Biochemist: The target is a glutaredoxin domain-containing protein from Prymnesiophyceae.

Target sequence: MTWALLGLLVGSSHALHVSHVPHRFTPRSTRCGAPLLTASPTNLEETISQTVSKDQVVIWSKSWCPYSAQVKALFDDMSQPWTAIELDERDDGEQLQVALLAMTQQRTVPNVFIAGRHLITKDLCDLRDTPQPARSAKLDKWLLEGPPPPTAM

Starting minibinder: YSDDDDDDDDDLREFRREFQEKIDRVIKKFRKEYGENAEELDEEEEEEYDRKLNEAMDKVQEEGDREYKRRKRRRRRRRR

Backbone model:
């Protein structure tokens, strides 16, 4: 039996301008899912993958963004339920945007997933400008097959 | 005074309207450009167009993000 004794992991104390940093610490140094330094976007990529697989339309959004609101209204007009994640209202919002950029090549909002697959901004804009009833017909196809991106099936 | 709230709402409404106009202009510009060539785009060219579109929209959104935070900071400083 070997005892590899753990190295003491010193919690990062801020370089605060305080002569002696009080021993105050957040009593929840392991707060659920709130690591101040997200070491890897890979964990967020898994979270994103799980999130977009649960609902047919997922919109990564910002609460102040009128274009994101317009896209939500577009799906409402097509009677399509959607789920939105408001990145500006989350502590990990910026890290999620970095992970979305890595996964989708898109940093901007709204970042839309249909049937678990990313809808590129070009196709979102084309959908917006497509009149009914063709708009709903195009969406119905994407709900079944995913948006047309790179897979030739 | 409730008038201050109305002024702030008008300010945010104007900000959002201006932001949306910039977004619409970006989309319209790219649509005109690659709408003429969309049938000729292969997968790599489509990706490049989408990346350029996202780049242009990102500039608008970065400015909008900054502007929104600035107006939000002004609201926090109000004490009535």
């Amino acid at each position: 039996m070997t005892w590899a004794l753990l190295g003491l992991l010193v919690g990062s104390s801020h370089a605060l301008h305080v002569s002696h940093v009080p021993h105050r610490f957040t009593p929840r140094s392991t707060r659920c899912g709130a690591p101040l330094l997200t070491a890897s976007p890979t964990n967020l990529e898994e979270t994103i993958s799980q999130t977009v697989s649960k609902d047919q339309v997922v919109i990564w959004s910002k609460s102040w963004c009128p274009y994101s609101a317009q896209v939500k209204a577009l799906f409402d007009d097509m009677s399509q339920p959607w789920t939105a994640i408001e990145l500006d209202e989350r502590d990990d919002g910026e890290q999620l945007q970095v992970a979305l950029l890595a996964m989708t090549q898109q940093r901007t909002v709204p970042n839309v997933f249909i049937a678990g697959r990313h809808l590129i901004t070009k196709d979102l804009c084309d959908l917006r400008d497509t009149p009914q009833p063709a708009r709903s017909a195009k969406l119905d196809k994407w709900l079944l097959e995913g948006p047309p991106p790179p897979t030739a099936m | 005074y409730s008038d201050d709230d109305d002024d702030d709402d008008d300010d945010l409404r104007e900000f959002r309207r201006e932001f949306q106009e910039k977004i619409d202009r970006v989309i319209k510009k790219f649509r005109k450009e690659y709408g003429e060539n969309a049938e000729e785009l292969d997968e790599e060219e489509e990706e490049e167009y989408d990346r350029k579109l996202n780049e242009a929209m990102d500039k608008v959104q970065e400015e909008g993000d900054r502007e929104y935070k600035r107006r939000k900071r002004r609201r926090r400083r109000r004490r009535r």

Structural biologist: Every structure and binding outcome here is computed from a model of the interface, not measured.

Biochemist: What does the first step, I27V+L53M, do to the binder?

Structural biologist: It is predicted to impair binding severely. Ile27 rests against target Tyr67 and Cys125, whereas the shorter valine only grazes target Cys125 and Arg128. Met53 keeps leucine's contact with target Thr121, so a poorer fit at 27 is a plausible cause.

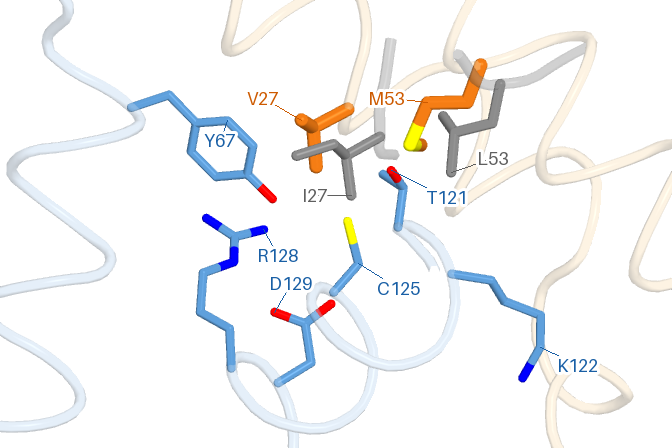
I27V+L53M near target Tyr67, Thr121 and Cys125, with old side chains gray, new ones orange and target residues blue. Only one of the repeated predictions is pictured each time, with dashes for its possible hydrogen bonds; the text counts only contacts that most of the models share.

Biochemist: What about R16H+I23V?

Structural biologist: Predicted affinity falls sharply. His16 retains the hydrogen bond to the target's Trp64 backbone, and Val23 still meets target Tyr67. Binder Gln20 loses its hold on that tyrosine, which suggests an indirect effect.

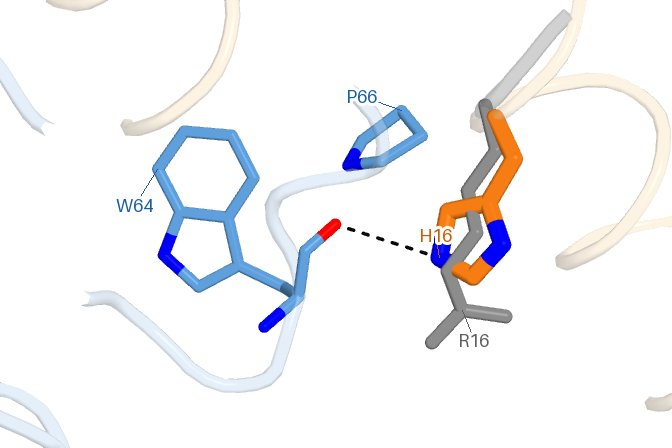
R16H beside target Trp64 and Pro66.

Biochemist: And F15N+N54H?

Structural biologist: The pair is predicted to be very damaging. It replaces Phe15, which lies against target Trp64, and Asn54, which hydrogen-bonds to target Thr108 and Thr121. The variant cannot be placed reliably, so its contacts are unknown.

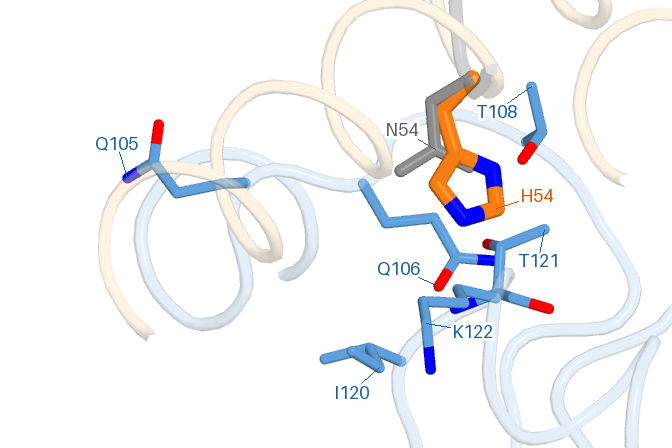
N54H overlaid on the earlier pose, near target Gln106, Thr108 and Thr121.

Biochemist: How does Q20H+L53N+D58Y fare?

Structural biologist: It is expected to be a far weaker binder, with no dependable bound arrangement. Originally, Gln20 touches target Pro66 and Tyr67, Leu53 covers target Thr121, and Asp58 pairs with target Arg107. Losing a hydrophobic side chain and a charge together may be too much.

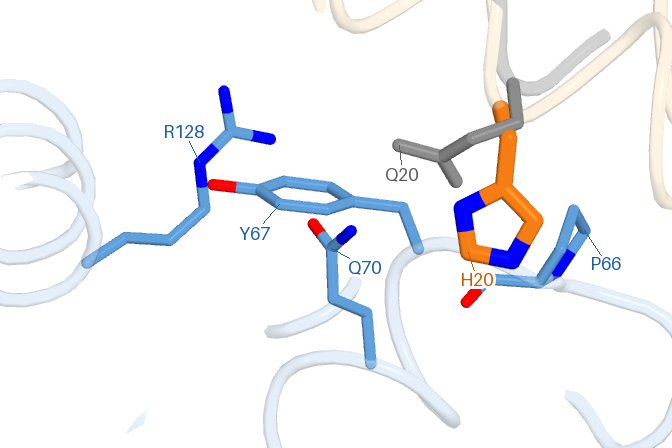
Q20H overlaid on the earlier pose, near target Pro66, Tyr67 and Gln70.

Biochemist: What happens with F15L+F19T+D58E?

Structural biologist: These mutations are predicted to be tolerated, without gain, so the starting design remains the running best. Leu15 lets go of target Trp64, while Thr19 keeps target Trp64 and Pro66 but loses Cys65. Glu58 preserves the salt bridge to target Arg107. Neither phenylalanine seems indispensable.

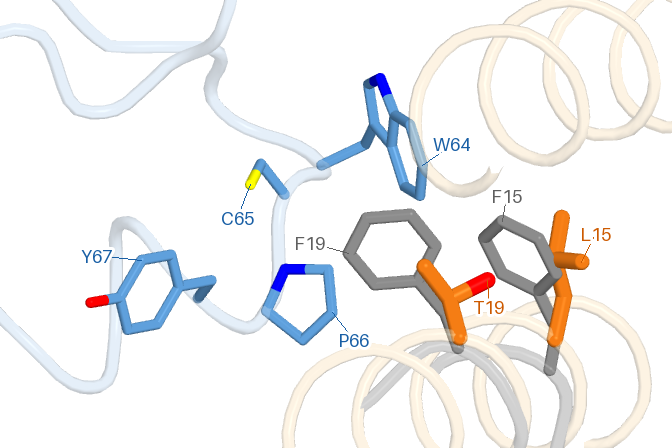
F15L+F19T beside target Trp64, Cys65 and Pro66.

Biochemist: And F15M+F19L+N54Y?

Structural biologist: That set is predicted to destabilize the complex greatly. Met15 only brushes target Trp64, and Leu19 loses target Cys65. Tyr54 hydrogen-bonds to target Gln106 and Thr121 but no longer to Thr108, and binder Asp24 loses its salt bridge to target Arg128. Given the previous step, I suspect the bulky tyrosine, though it is not isolated.

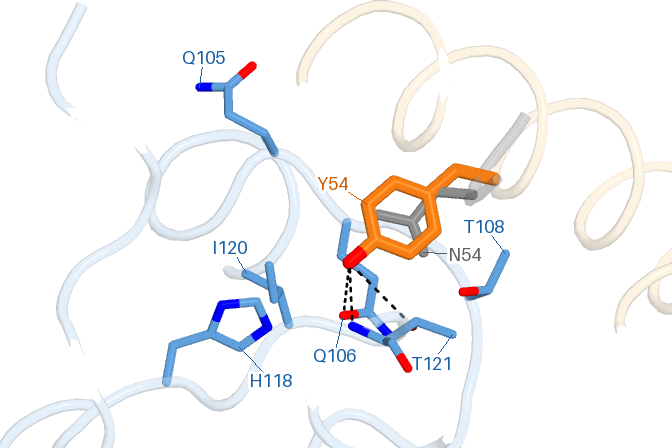
N54Y among target Gln106, Thr108 and Thr121.

Biochemist: What does E43D+Q61N do?

Structural biologist: It is predicted to improve binding, and both mutations enter the running best. Binder position 43 has no lasting target contact either way. Asn61 gives up glutamine's packing against target Val109 but keeps the hydrogen bond to its backbone and the contact with target Thr108. The shorter amide may fit better, although the contacts do not clearly explain the gain.

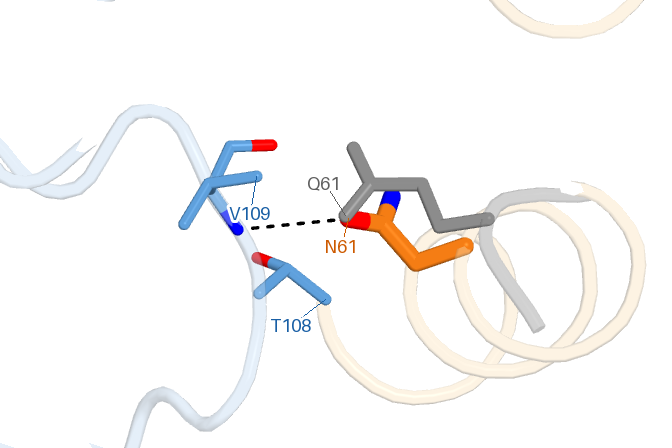
Q61N beside target Thr108 and Val109.

Biochemist: From there, what about F15I+I27Y+D50M?

Structural biologist: Predicted affinity drops steeply, and no trustworthy pose emerges. In the running best, Phe15 meets target Trp64, Ile27 meets target Cys125, and Asp50 hydrogen-bonds to the target backbone at Thr121 and Lys122. Methionine is a poor acceptor for such bonds, which may contribute.

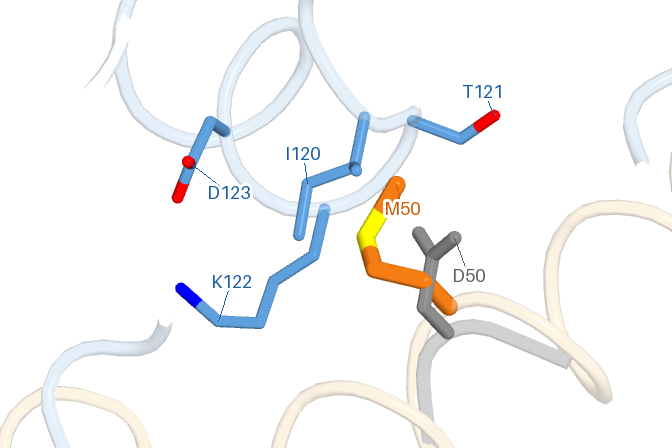
D50M overlaid on the earlier pose, near target Ile120, Thr121 and Lys122.

Biochemist: And I23W+Y49D+D65W?

Structural biologist: This is predicted to be highly damaging, leaving the binder's placement uncertain. Beforehand, Ile23 touches target Tyr67, Tyr49 touches target Lys122, and Asp65 bonds with target Lys62 and Trp64. Two tryptophans might crowd the interface.

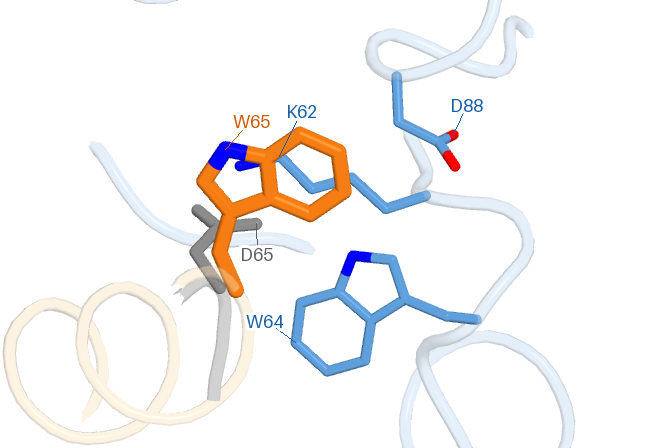
D65W overlaid on the earlier pose, near target Lys62 and Trp64.

Biochemist: What comes of Y1S+D50E+D58E?

Structural biologist: Predicted affinity is essentially unchanged, and the mutations are not kept. Binder position 1 makes no steady contact. Glu50 preserves the bonds to the target's Thr121 and Lys122 backbone and adds one to that threonine's side chain. Glu58 still touches target Arg107 but loses the salt bridge, so the effects may cancel.

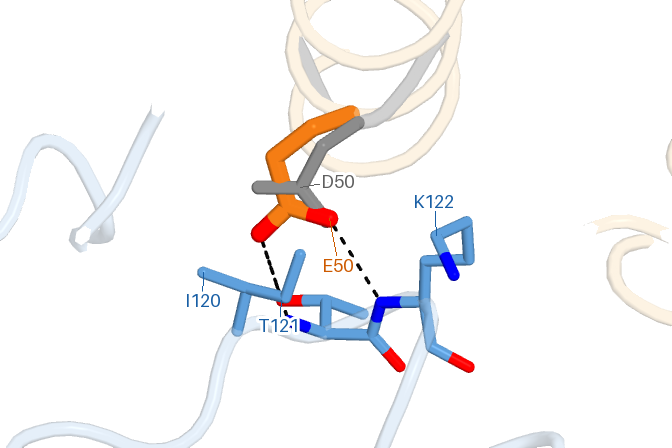
D50E beside target Ile120, Thr121 and Lys122.

Biochemist: How about L41M+D42Y+N61L?

Structural biologist: It is expected to be a weaker binder. In the binder's loop, Met41 just reaches target Lys122 and Tyr42 finds no stable partner. Leu61 still touches target Thr108, but its hydrocarbon side chain cannot hydrogen-bond to the target's Val109 backbone, a likely cost.

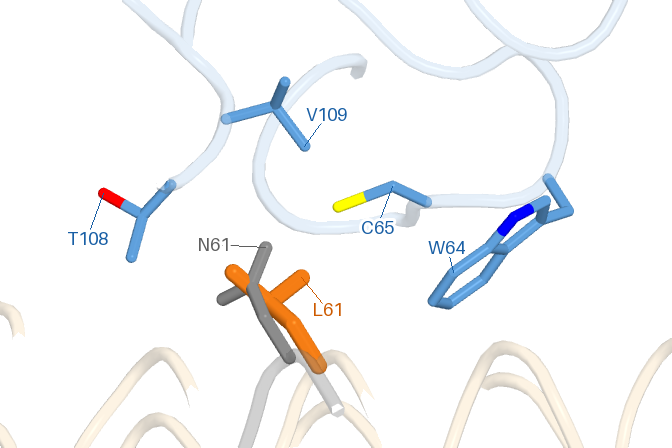
N61L near target Thr108 and Val109.

Biochemist: What does E46M+D50T+D58G do?

Structural biologist: It is predicted to impair binding heavily, and the model cannot settle on a placement. Three acids leave the binder's second helix: Glu46, paired with target Lys122; Asp50, bonded to the target backbone; and Asp58, paired with target Arg107. Removing them together probably costs too many polar contacts.

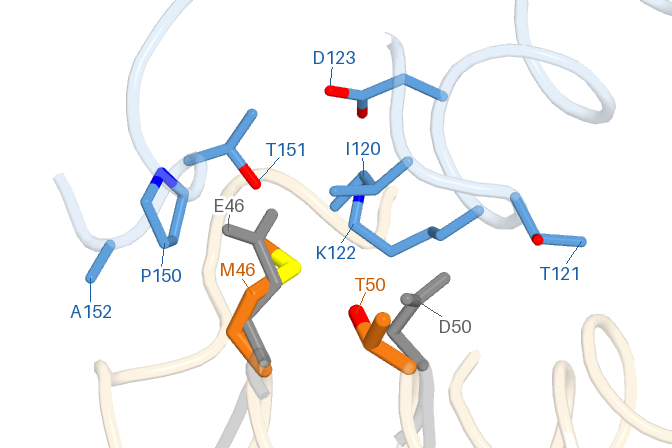
E46M+D50T overlaid on the earlier pose, near target Ile120, Thr121 and Lys122.

Biochemist: And Q20L+D50E+E62R?

Structural biologist: Predicted affinity rises, making this the running best. Leu20 sheds glutamine's hydrogen bonds but stays against target Pro66 and Tyr67, whose rings may suit a nonpolar neighbor. Glu50 again adds a bond to target Thr121, while binder position 62 has no steady contact before or after. Binder Phe15 gains target Pro66, and Asp58 loses target Arg107. No single mutation can take the credit.

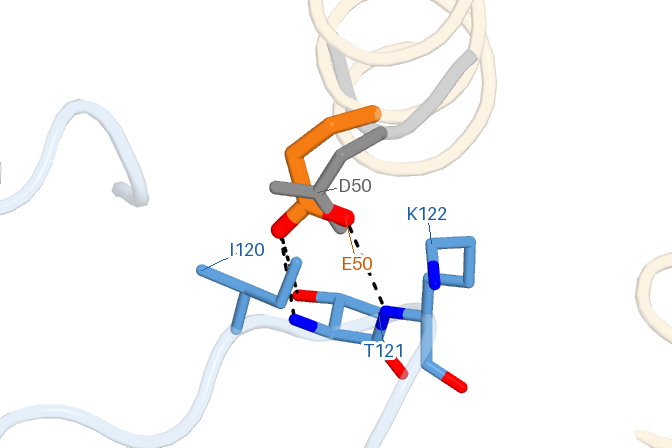
D50E beside target Ile120, Thr121 and Lys122.

Biochemist: How does R16M+E46S+Y68H compare with that?

Structural biologist: It is predicted to destabilize the complex severely. Met16 keeps arginine's contact with target Pro66, and His68 stays against target Trp64, but Ser46 loses the salt bridge to target Lys122. Binder Phe15 and Phe19 also come away from target Trp64, so both charge pairing and packing may suffer.

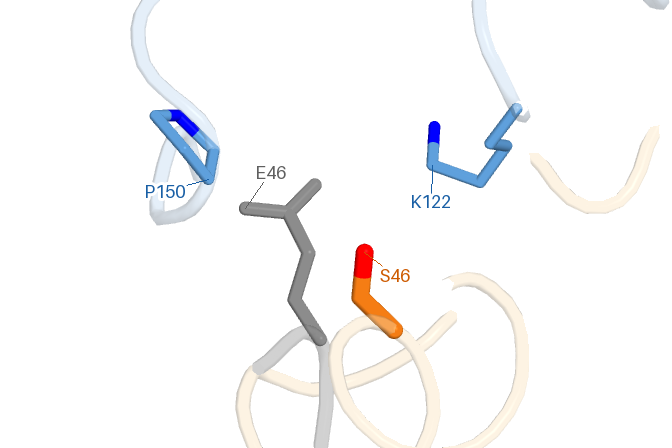
E46S near target Lys122 and Pro150.

Biochemist: And R16M+E46S+N61D?

Structural biologist: Predicted affinity falls. Met16 again meets target Pro66, while Ser46 loses target Lys122 altogether. Asp61 keeps asparagine's contacts with target Thr108 and Val109, and binder Arg62 comes near the similarly charged target Arg107. That repulsion and the missing salt bridge could both matter.

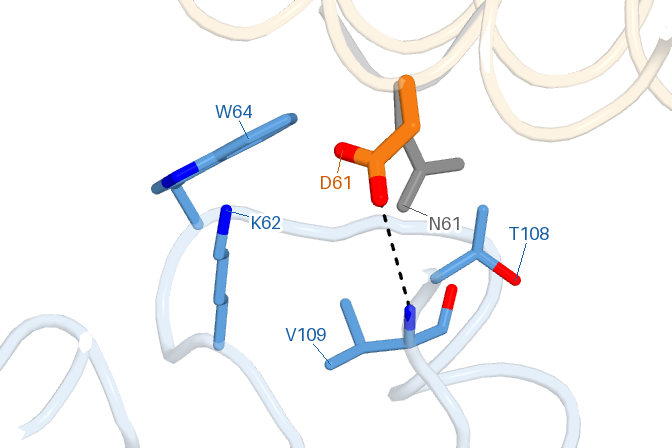
N61D near target Lys62, Thr108 and Val109.

Biochemist: What about R16M+I23M?

Structural biologist: The pair is predicted to be damaging. Met16 touches target Trp64 as well as Pro66, and Met23 stays on target Tyr67. Elsewhere, some contacts form while others vanish, including binder Leu53's with target Lys122. The contacts offer no clear explanation.

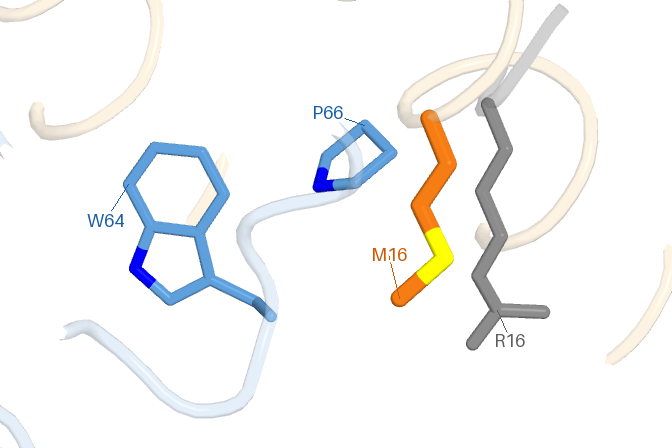
R16M beside target Trp64 and Pro66.

Biochemist: What happens with F19K+I27Y+E50F?

Structural biologist: This variant is expected to be a much weaker binder, with no reliable bound structure. Lys19 puts a charge where phenylalanine covers target Trp64, Cys65 and Pro66, and Tyr27 adds bulk beside target Cys125. Phe50 cannot reproduce glutamate's hydrogen bonds to target Thr121 and Lys122. Any of these could contribute.

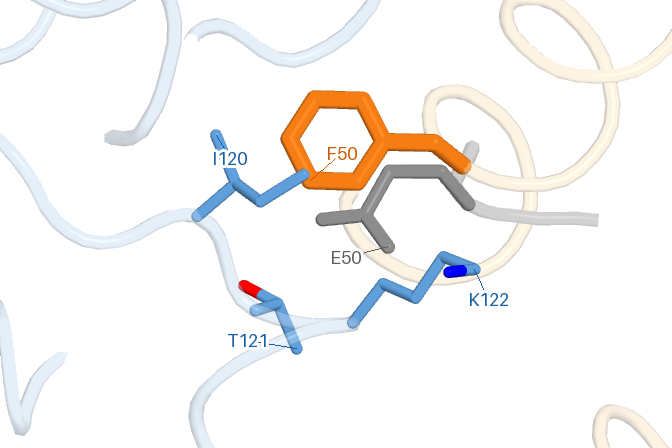
E50F overlaid on the earlier pose, near target Ile120, Thr121 and Lys122.

Biochemist: And I27M+E47V+N61D?

Structural biologist: These mutations are predicted to impair binding. Met27 reaches target Tyr67 and Arg128 besides Cys125, and Val47 gains target Thr151. Asp61 keeps its backbone bond and pairs with target Lys62, but leaves target Thr108. Binder Arg62 again approaches target Arg107, which may help offset the new contacts.

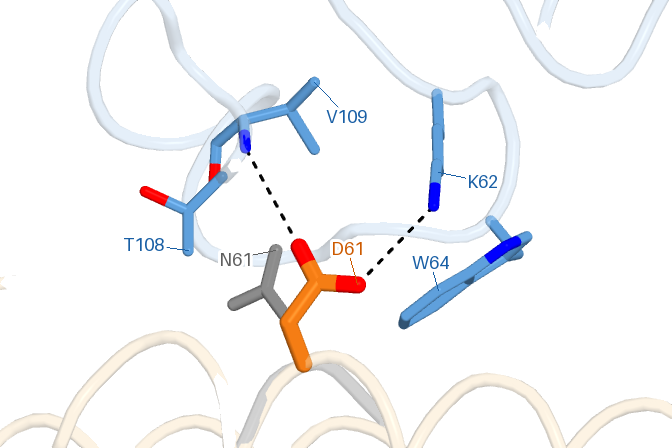
N61D near target Lys62, Trp64, Thr108 and Val109.

Biochemist: Which design comes out best overall?

Structural biologist: The one carrying Q20L+E43D+D50E+Q61N+E62R, which is expected to be a stronger binder than the start and has a confidently modeled interface.

Final sequence: YSDDDDDDDDDLREFRREFLEKIDRVIKKFRKEYGENAEELDDEEEEEYERKLNEAMDKVNREGDREYKRRKRRRRRRRR

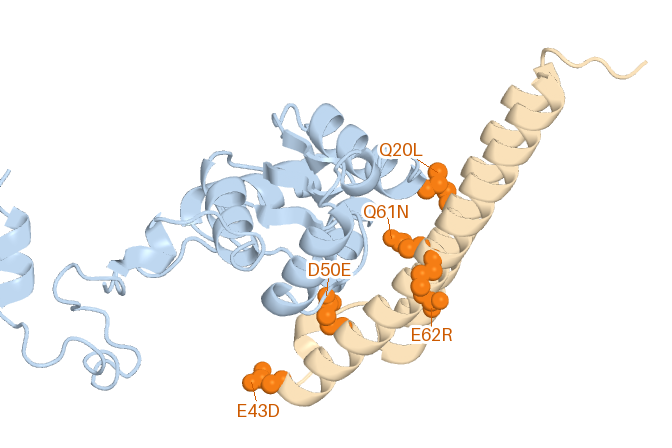
The final complex, with the target pale blue, the binder pale orange and side chains that differ from the start as orange spheres.

Biochemist: So what does this target want from a binder?

Structural biologist: On the binder's first helix, the predictions favor a nonpolar face: Phe15, Phe19, Leu20 and Ile23 over target Trp64 through Tyr67, and Ile27 against target Cys125. Positions 15 and 19 allow some smaller side chains, whereas every variant replacing either isoleucine fares worse. Alongside, binder Asp24 pairs with target Arg128, and binder Arg31 with target Asp126 and Asp129.

On the second helix, they favor polar anchors: an acid at 46 for target Lys122, aspartate or glutamate at 50 for the target's Thr121 and Lys122 backbone, and small amides at 54 and 61 for target Thr121 and Val109. They disfavor replacing these anchors with bulky or nonpolar side chains, removing several acids together, or giving up binder Arg16. Because every step combines mutations, these preferences for individual positions remain inferences.